Researcher: The target is a DUF7674 family protein from Cellulomonas chengniuliangii.

Target sequence: MLVESLAQKWTKLDPILQDNLAETDGEPLPHLILSDMVRWMEAHFGTDLKMCVEVWDWLGEQYLRGDDSVKNLIAVSGIEMLPDPDEPGGAELRAILPRYLLELDPWR

Starting minibinder: MRRLLQRLIAAAPFVKNPGRFFRRVKALANQYEYQILLAKDAGSPRLPDLLGEYRELAELARSMPGEEFEDLYRRMAAFLAAVES

Predicted structure:
Amino acid sequence: MLVESLAQKWTKLDPILQDNLAETDGEPLPHLILSDMVRWMEAHFGTDLKMCVEVWDWLGEQYLRGDDSVKNLIAVSGIEMLPDPDEPGGAELRAILPRYLLELDPWR
Amino acid sequence: MRRLLQRLIAAAPFVKNPGRFFRRVKALANQYEYQILLAKDAGSPRLPDLLGEYRELAELARSMPGEEFEDLYRRMAAFLAAVES
């Protein structure tokens, strides 16, 4: 599962997975988990920019290789959950997106 | 998902940060849509309950002020029309 791979590859994202699992009695809800991971990146891009670049590069690769459900997950609960360009983090996170993901941005 | 839906409905009159609330509602809508499509493909007996909960979320979105919530409601109505056709 995409969100479990994210938490394994970047352990700073694991608390987000675990908090969501605790709230849902162990049922992983990937659209909620990924949107919360985007919110984490909104809060931490200033201190963890390299990690945020790595995460979005990897998500770009999963988008290209993934089935329709993976593509939809990344589009609607990843890219569409970015802060608006005029909000803190909005422009900064857009600046580090791979081009395949930037094409999904409703603000492009 | 049912518990989060109930919490969002209860929180709606007291929202201080509309942008964060909107994103939470949208994320839950995205999750319901995924579950509904899986349930429909599988012939799951959960499908009617998922649709009912999704309608409750759509009613929440309809009740909220702002263009973002109006657009979300229209998307949700279109999704329901597509699934039920």

Modeller: All structures here, and all verdicts on whether binding rises, falls or holds, come from computation rather than measurement.

Researcher: The first round is R20Q+R24K, in the binder's second helix. What happens?

Modeller: The pair is predicted to improve binding and becomes the reference. Both arginines sat near the target's Arg39, positive against positive. Neutral Gln20 now rests against that residue, while Lys24 only grazes it. Easing the repulsion probably outweighs losing Arg24's salt bridges to the target's Glu23 and Asp36, though neither substitution is tested alone.

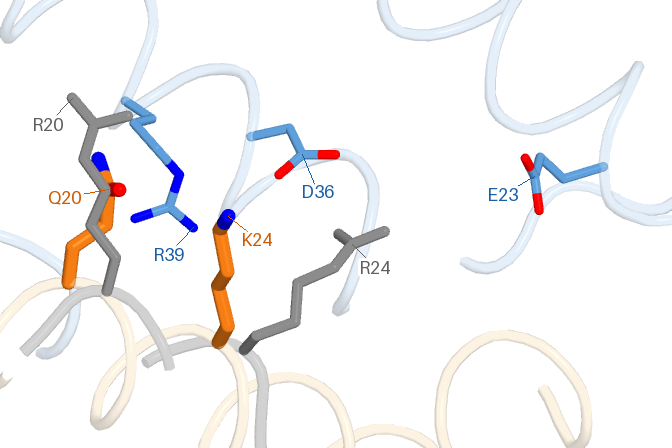
R20Q and R24K beside target Glu23, Asp36 and Arg39, with old side chains gray, new ones orange and target residues blue. Each close-up shows one of several predicted models, with close polar atoms joined by dashes; some don't hold up in repeat predictions, and the text doesn't count them.

Researcher: What about L4K+Y34D, in the first and second helices?

Modeller: That ranks far lower and is dropped. The binder's Leu4 lay against the target's Leu32, and its Tyr34 against the target's His31. Putting charges in place of both packing side chains may be too costly, but the variant has no reliable placement from which to judge.

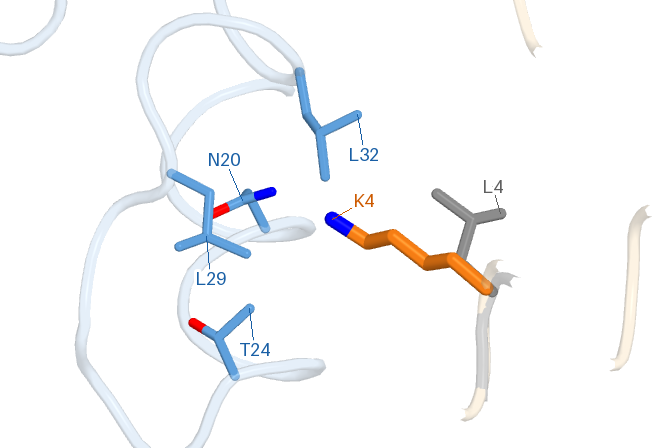
L4K with target Asn20, Thr24, Leu29 and Leu32, the variant laid onto the earlier design's pose.

Researcher: And Q31E alone, in the second helix?

Modeller: It comes out ahead in the prediction and is carried forward. The binder's Gln31 nestled against the target's Leu29, His31 and Leu32, hydrogen bonding to the His31 backbone. Glutamate keeps all that and also bonds to the Leu32 backbone. These target residues lie where a helix begins, so exposed backbone NH groups plausibly welcome a negatively charged acceptor.

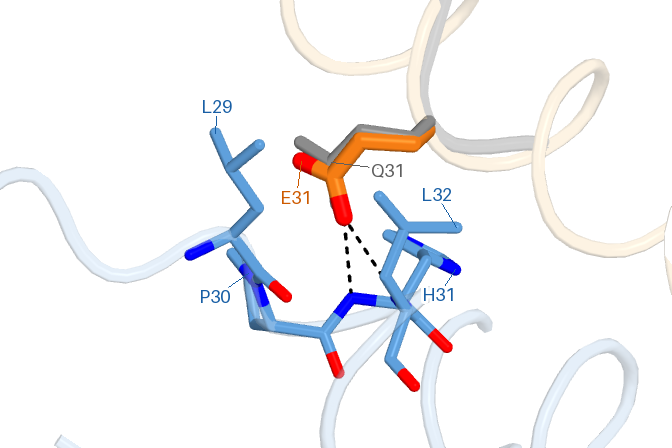
Q31E with target Leu29, Pro30, His31 and Leu32.

Researcher: How does G19R+L28F+R46N fare?

Modeller: It is more likely to bind, by the model, and becomes the reference. In the second helix, Gly19 hardly reached the target's Glu87, whereas Arg19 forms salt bridges with Asp84, Asp86 and Glu87 on that acidic loop. Phe28 leans on the target's Leu32 as leucine did, while the binder's Leu4 moves from Leu32 to the target's Glu23. In the third helix, Asn46 gives up a faint contact with the target's Glu27. The new charge pairing is an appealing explanation, but the gain belongs to the set.

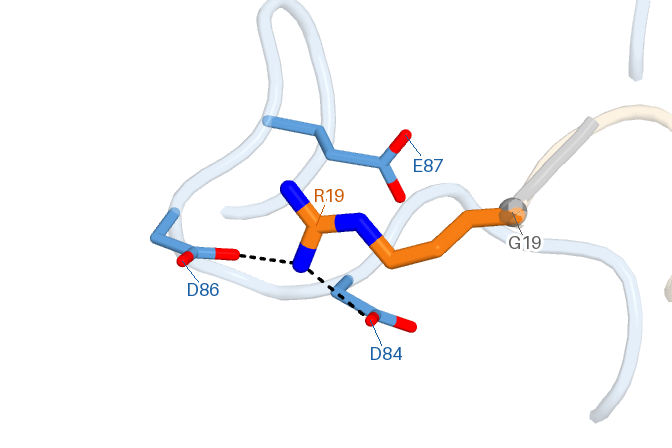
G19R with target Asp84, Asp86 and Glu87.

Researcher: What does L4A+K26R do?

Modeller: It ranks about level, so the reference stays. Ala4 only brushes the target's Glu23, suggesting that leucine's bulk is dispensable here. In the second helix, Arg26 trades lysine's salt bridge with the target's Glu80 for a hydrogen bond to that residue's backbone, and still lies against the target's Met81.

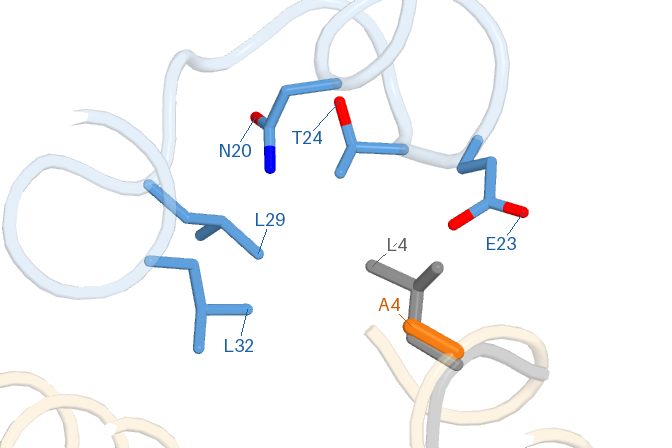
L4A with target Asn20, Glu23, Thr24, Leu29 and Leu32.

Researcher: And L4N+N30V?

Modeller: The pair is computed to be strongly unfavorable and is discarded. Asn4 still meets the target's Glu23. In the second helix, Val30 keeps asparagine's packing against the target's His31 and Val76, but cannot make its hydrogen bonds to Ser77 and the Val76 backbone. Elsewhere, the binder's Lys24 gains a salt bridge to the target's Asp36, while its Arg23 leaves the target's Met81. I suspect the lost hydrogen bonds, though Asn4 may contribute.

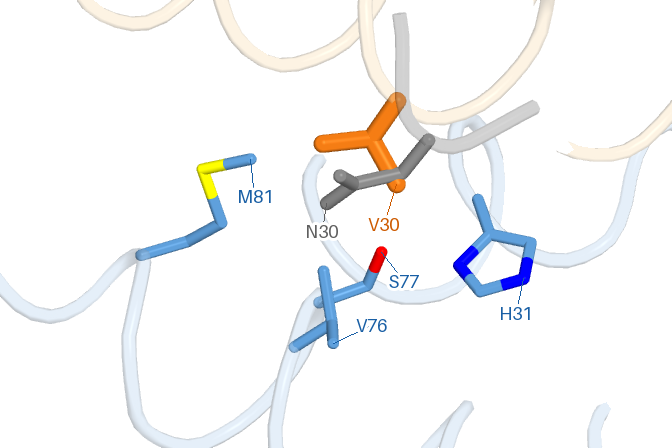
N30V with target His31, Val76, Ser77 and Met81.

Researcher: What about K26R by itself?

Modeller: Predicted binding is essentially unchanged, and lysine stays. Arginine again exchanges the salt bridge for a bond to the target's Glu80 backbone while covering Met81. Either long, positive side chain appears to serve.

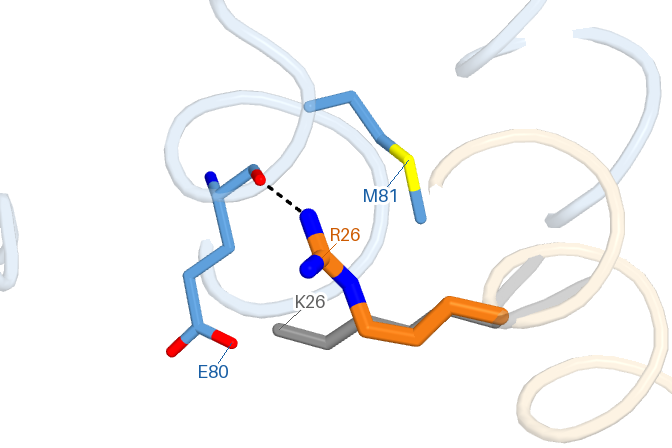
K26R with target Glu80 and Met81.

Researcher: Next is M1R+R23Q, at the binder's N-terminus and in its second helix.

Modeller: That falls far behind in the prediction and is not kept. Arg1 touches the target's Leu29 as methionine did. The binder's Arg23, however, lay on the target's Met81 and paired with Asp84 and Glu87. Gln23 instead hydrogen bonds to the target's Arg39 and Met81 backbone, and the binder's Arg19 loses its bridge to Asp86. Neutral bonds seem a poor substitute for charge beside this loop, although Arg1's share is unknown.

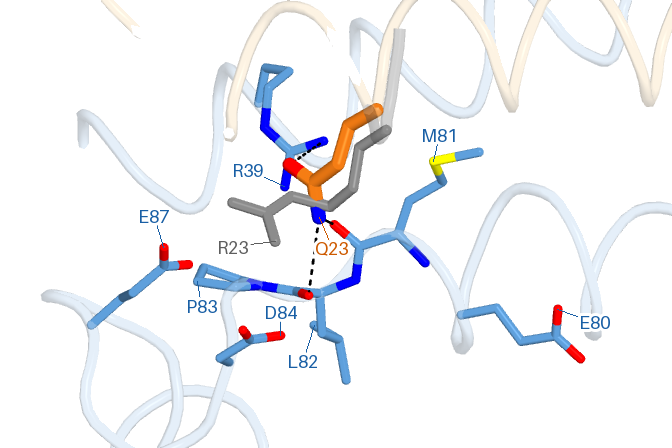
R23Q with target Arg39, Glu80, Met81, Leu82, Pro83, Asp84 and Glu87.

Researcher: And Q35I, farther along the second helix?

Modeller: It ranks much the same and is not adopted. The binder's Gln35 only skimmed the target's Leu29 and Pro30, and isoleucine finds no lasting partner, as might be expected at the rim. New hydrogen bonds from the binder's Gln20 to the target's Arg39 and Glu42 bring no evident gain.

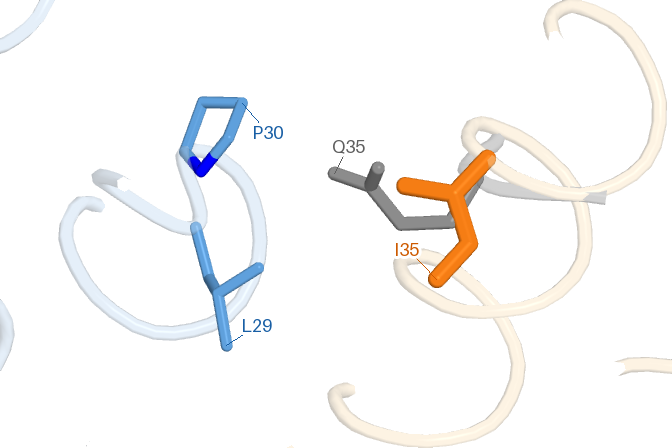
Q35I with target Leu29 and Pro30.

Researcher: What comes of R19H+R23M+A27F, all in the second helix?

Modeller: The variant is far less likely to bind, by the model, and is set aside. It removes the arginines that faced the target's acidic loop and puts a large ring where the binder's Ala27 sat against the target's Met81. Lost attraction and crowding are both plausible, but the modelled complex is too uncertain to tell.

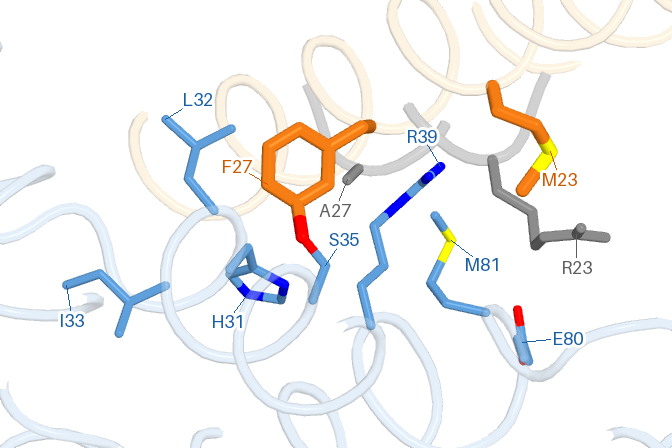
R23M and A27F with target His31, Leu32, Ile33, Ser35, Arg39, Glu80 and Met81.

Researcher: How about R23K+K26N+Y34L, along the same helix?

Modeller: It ranks much lower, leaving the reference in place. The binder shifts, and none of the new side chains holds a steady contact. Their predecessors engaged the target's Glu80, Met81, Asp84 and Glu87 and, through the tyrosine, Pro30 and His31. The binder's Asn30 also loses its bond to the target's Val76. Lys23 retains the charge, so charge at that position is apparently not enough to hold this combination in place.

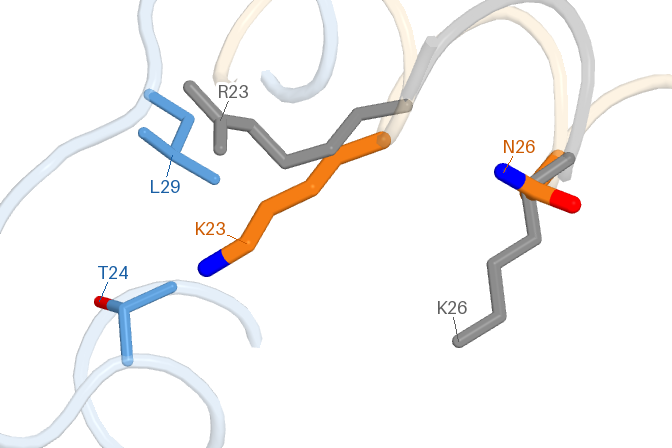
R23K and K26N with target Thr24 and Leu29, the old binder laid onto the new pose.

Researcher: What does Q35K give?

Modeller: It comes out about even in the prediction, so glutamine stays. Lysine goes beyond the earlier glancing contacts to form a salt bridge with the target's Glu27. An exposed ion pair competes with water, which may explain why it adds so little.

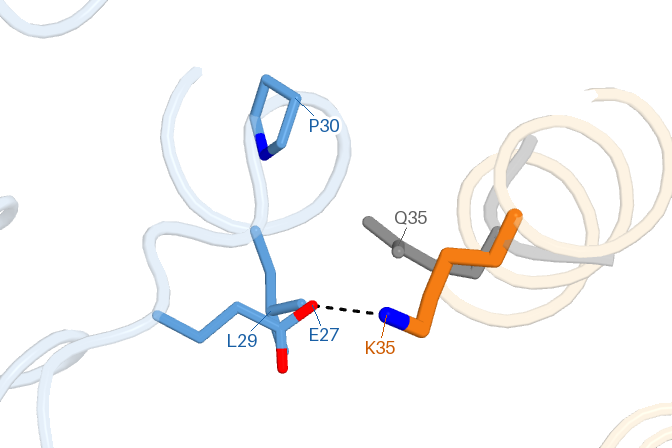
Q35K with target Glu27, Leu29 and Pro30.

Researcher: And K26W+Y34L+Q35F?

Modeller: These are predicted to impair binding severely and are dropped. The binder moves, and none of the hydrophobic replacements settles on the target. Lys26's contacts with the target's Glu80 and Met81 disappear, as do Tyr34's with Pro30 and His31. Since position 35 tolerated other substitutions, 26 and 34 are the likelier causes.

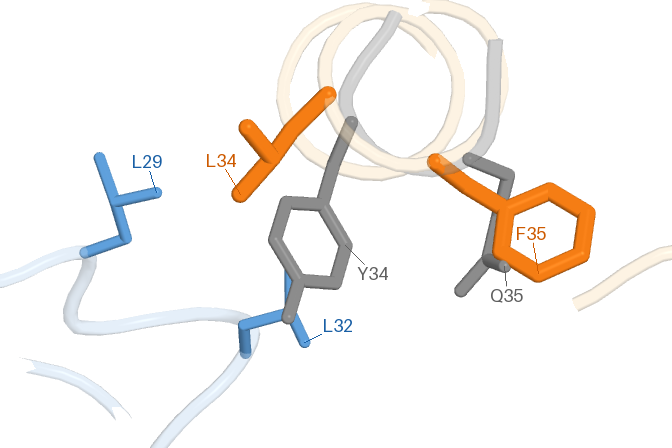
Y34L and Q35F with target Leu29 and Leu32, the old binder laid onto the new pose.

Researcher: What happens with E31V?

Modeller: It ranks far lower, and glutamate is retained. Valine still fits against the target's Leu29, His31 and Leu32, but the backbone hydrogen bonds vanish, and the binder's Ala27 slips off the target's Met81. As a lone substitution, this is good evidence that the site needs an acceptor as well as packing.

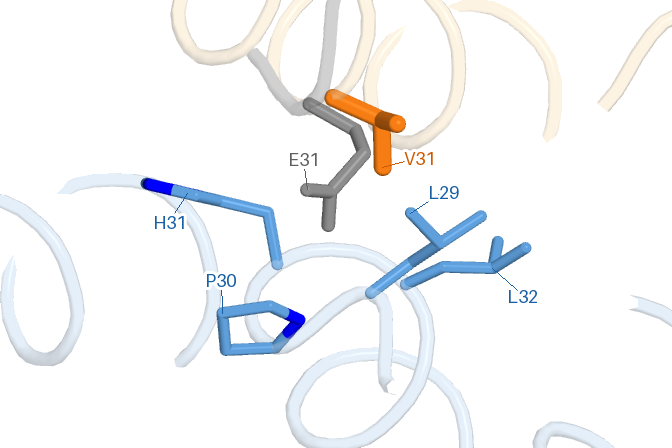
E31V with target Leu29, Pro30, His31 and Leu32.

Researcher: And L4D+A27H?

Modeller: That is computed to be highly unfavorable and is not kept. No dependable pose emerges, so any reason is tentative. Asp4 would bring negative charge near the target's Glu23, where leucine rested, and His27 may be too bulky for alanine's place against the target's Met81.

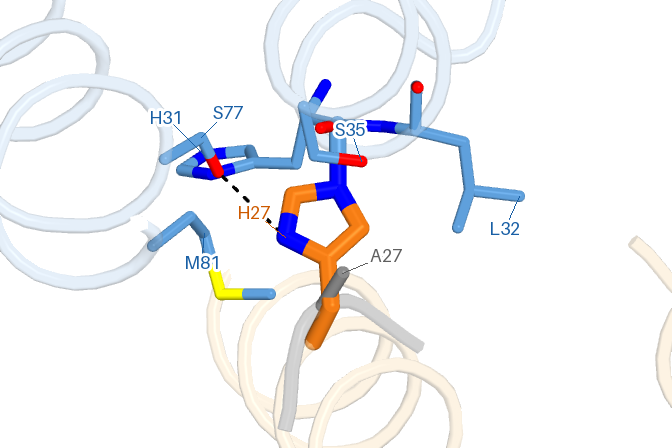
A27H with target His31, Leu32, Ser35, Ser77 and Met81.

Researcher: How does K26R+E31K do?

Modeller: It comes out far behind in the prediction, and the reference stands. The model cannot place it with confidence, but K26R alone was neutral, which points to the binder's Lys31. Lysine reverses the charge and cannot accept hydrogen bonds from the backbone of the target's His31 and Leu32.

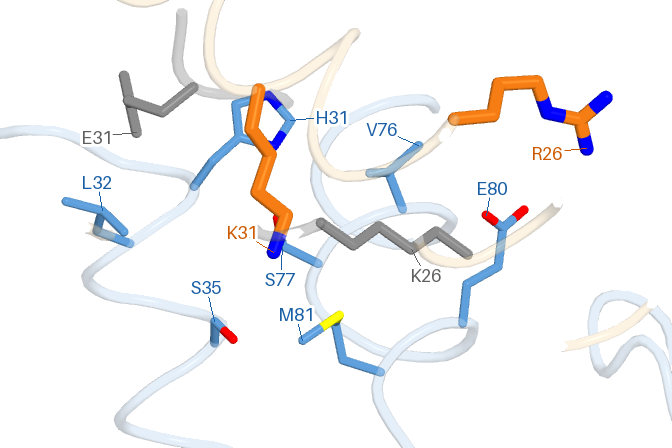
E31K and K26R with target His31, Leu32, Ser35, Val76, Ser77, Glu80 and Met81.

Researcher: What about R19K+F28H?

Modeller: Predicted binding holds roughly steady, and the pair is not adopted. Lys19 keeps salt bridges to the target's Asp84 and Asp86, though it now merely rests against Glu87. His28 covers the target's Leu32 as phenylalanine did. Both positions seem to allow some latitude when the charge and packing survive.

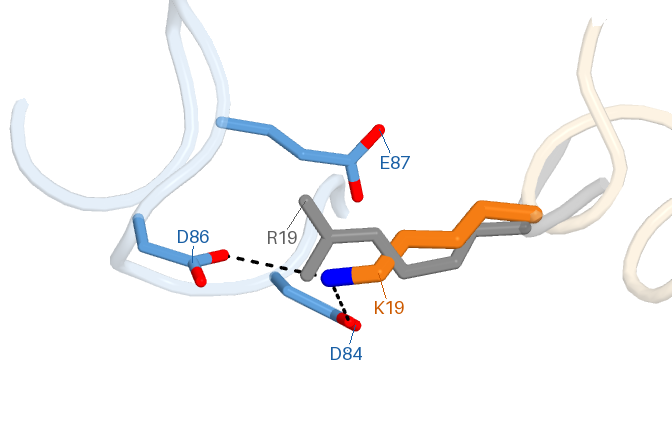
R19K with target Asp84, Asp86 and Glu87.

Researcher: And L4H+R19Y+E31F?

Modeller: It is much less likely to bind, by the model, and is discarded. No trustworthy arrangement is found. Tyr19 removes a positive charge facing the target's acidic loop, and Phe31 removes the acceptor for the target's His31 and Leu32 backbone. The latter echoes E31V, but neither can be separated from the effect of His4.

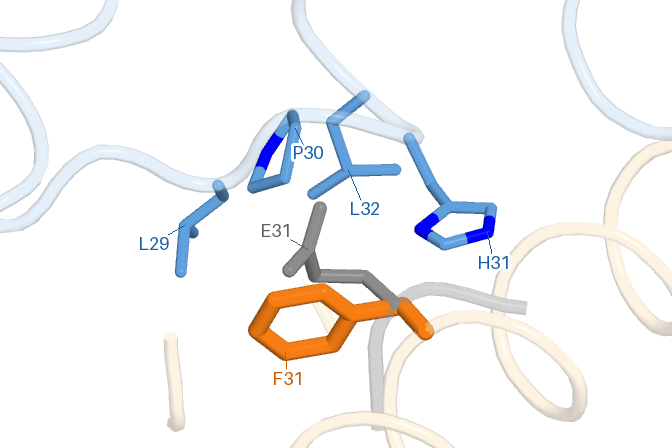
E31F with target Leu29, Pro30, His31 and Leu32.

Researcher: Which design is best overall?

Modeller: The reference from round four, carrying G19R+R20Q+R24K+L28F+Q31E+R46N. It ranks far higher than the start, and its interface is predicted with confidence.

Final sequence: MRRLLQRLIAAAPFVKNPRQFFRKVKAFANEYEYQILLAKDAGSPNLPDLLGEYRELAELARSMPGEEFEDLYRRMAAFLAAVES

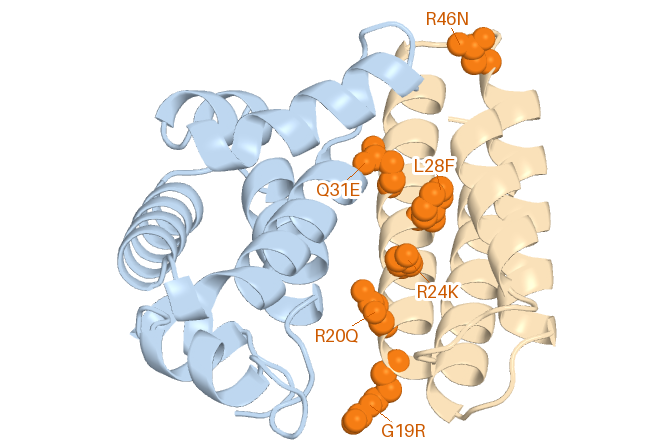
The whole final complex, target pale blue and binder pale orange, with side chains that differ from the start as orange spheres.

Researcher: So what does this target want from a binder?

Modeller: The predictions favor an interface carried by the binder's second helix. The clearest preference is at position 31, for an acceptor facing the target's His31 and Leu32 backbone, with glutamate ahead of glutamine and valine far behind. They also favor positive charge toward the target's Asp84, Asp86 and Glu87, from arginine or lysine at 19 and arginine at 23, and either of those at 26 beside the target's Glu80 and Met81.

On evidence from combined substitutions, they favor keeping the binder's Ala27 small, its Asn30 hydrogen bonded to the target's Val76 and Ser77, and its Tyr34 against the target's Pro30 and His31. Position 28 covers the target's Leu32 with leucine, phenylalanine or histidine, and position 35 seems to matter little. The things to avoid are arginines crowding the target's Arg39, bulky rings at 27, stripping positive charge from beside the acidic loop, and replacing the hydrogen bonding side chains at 30 and 31 with ones that only pack.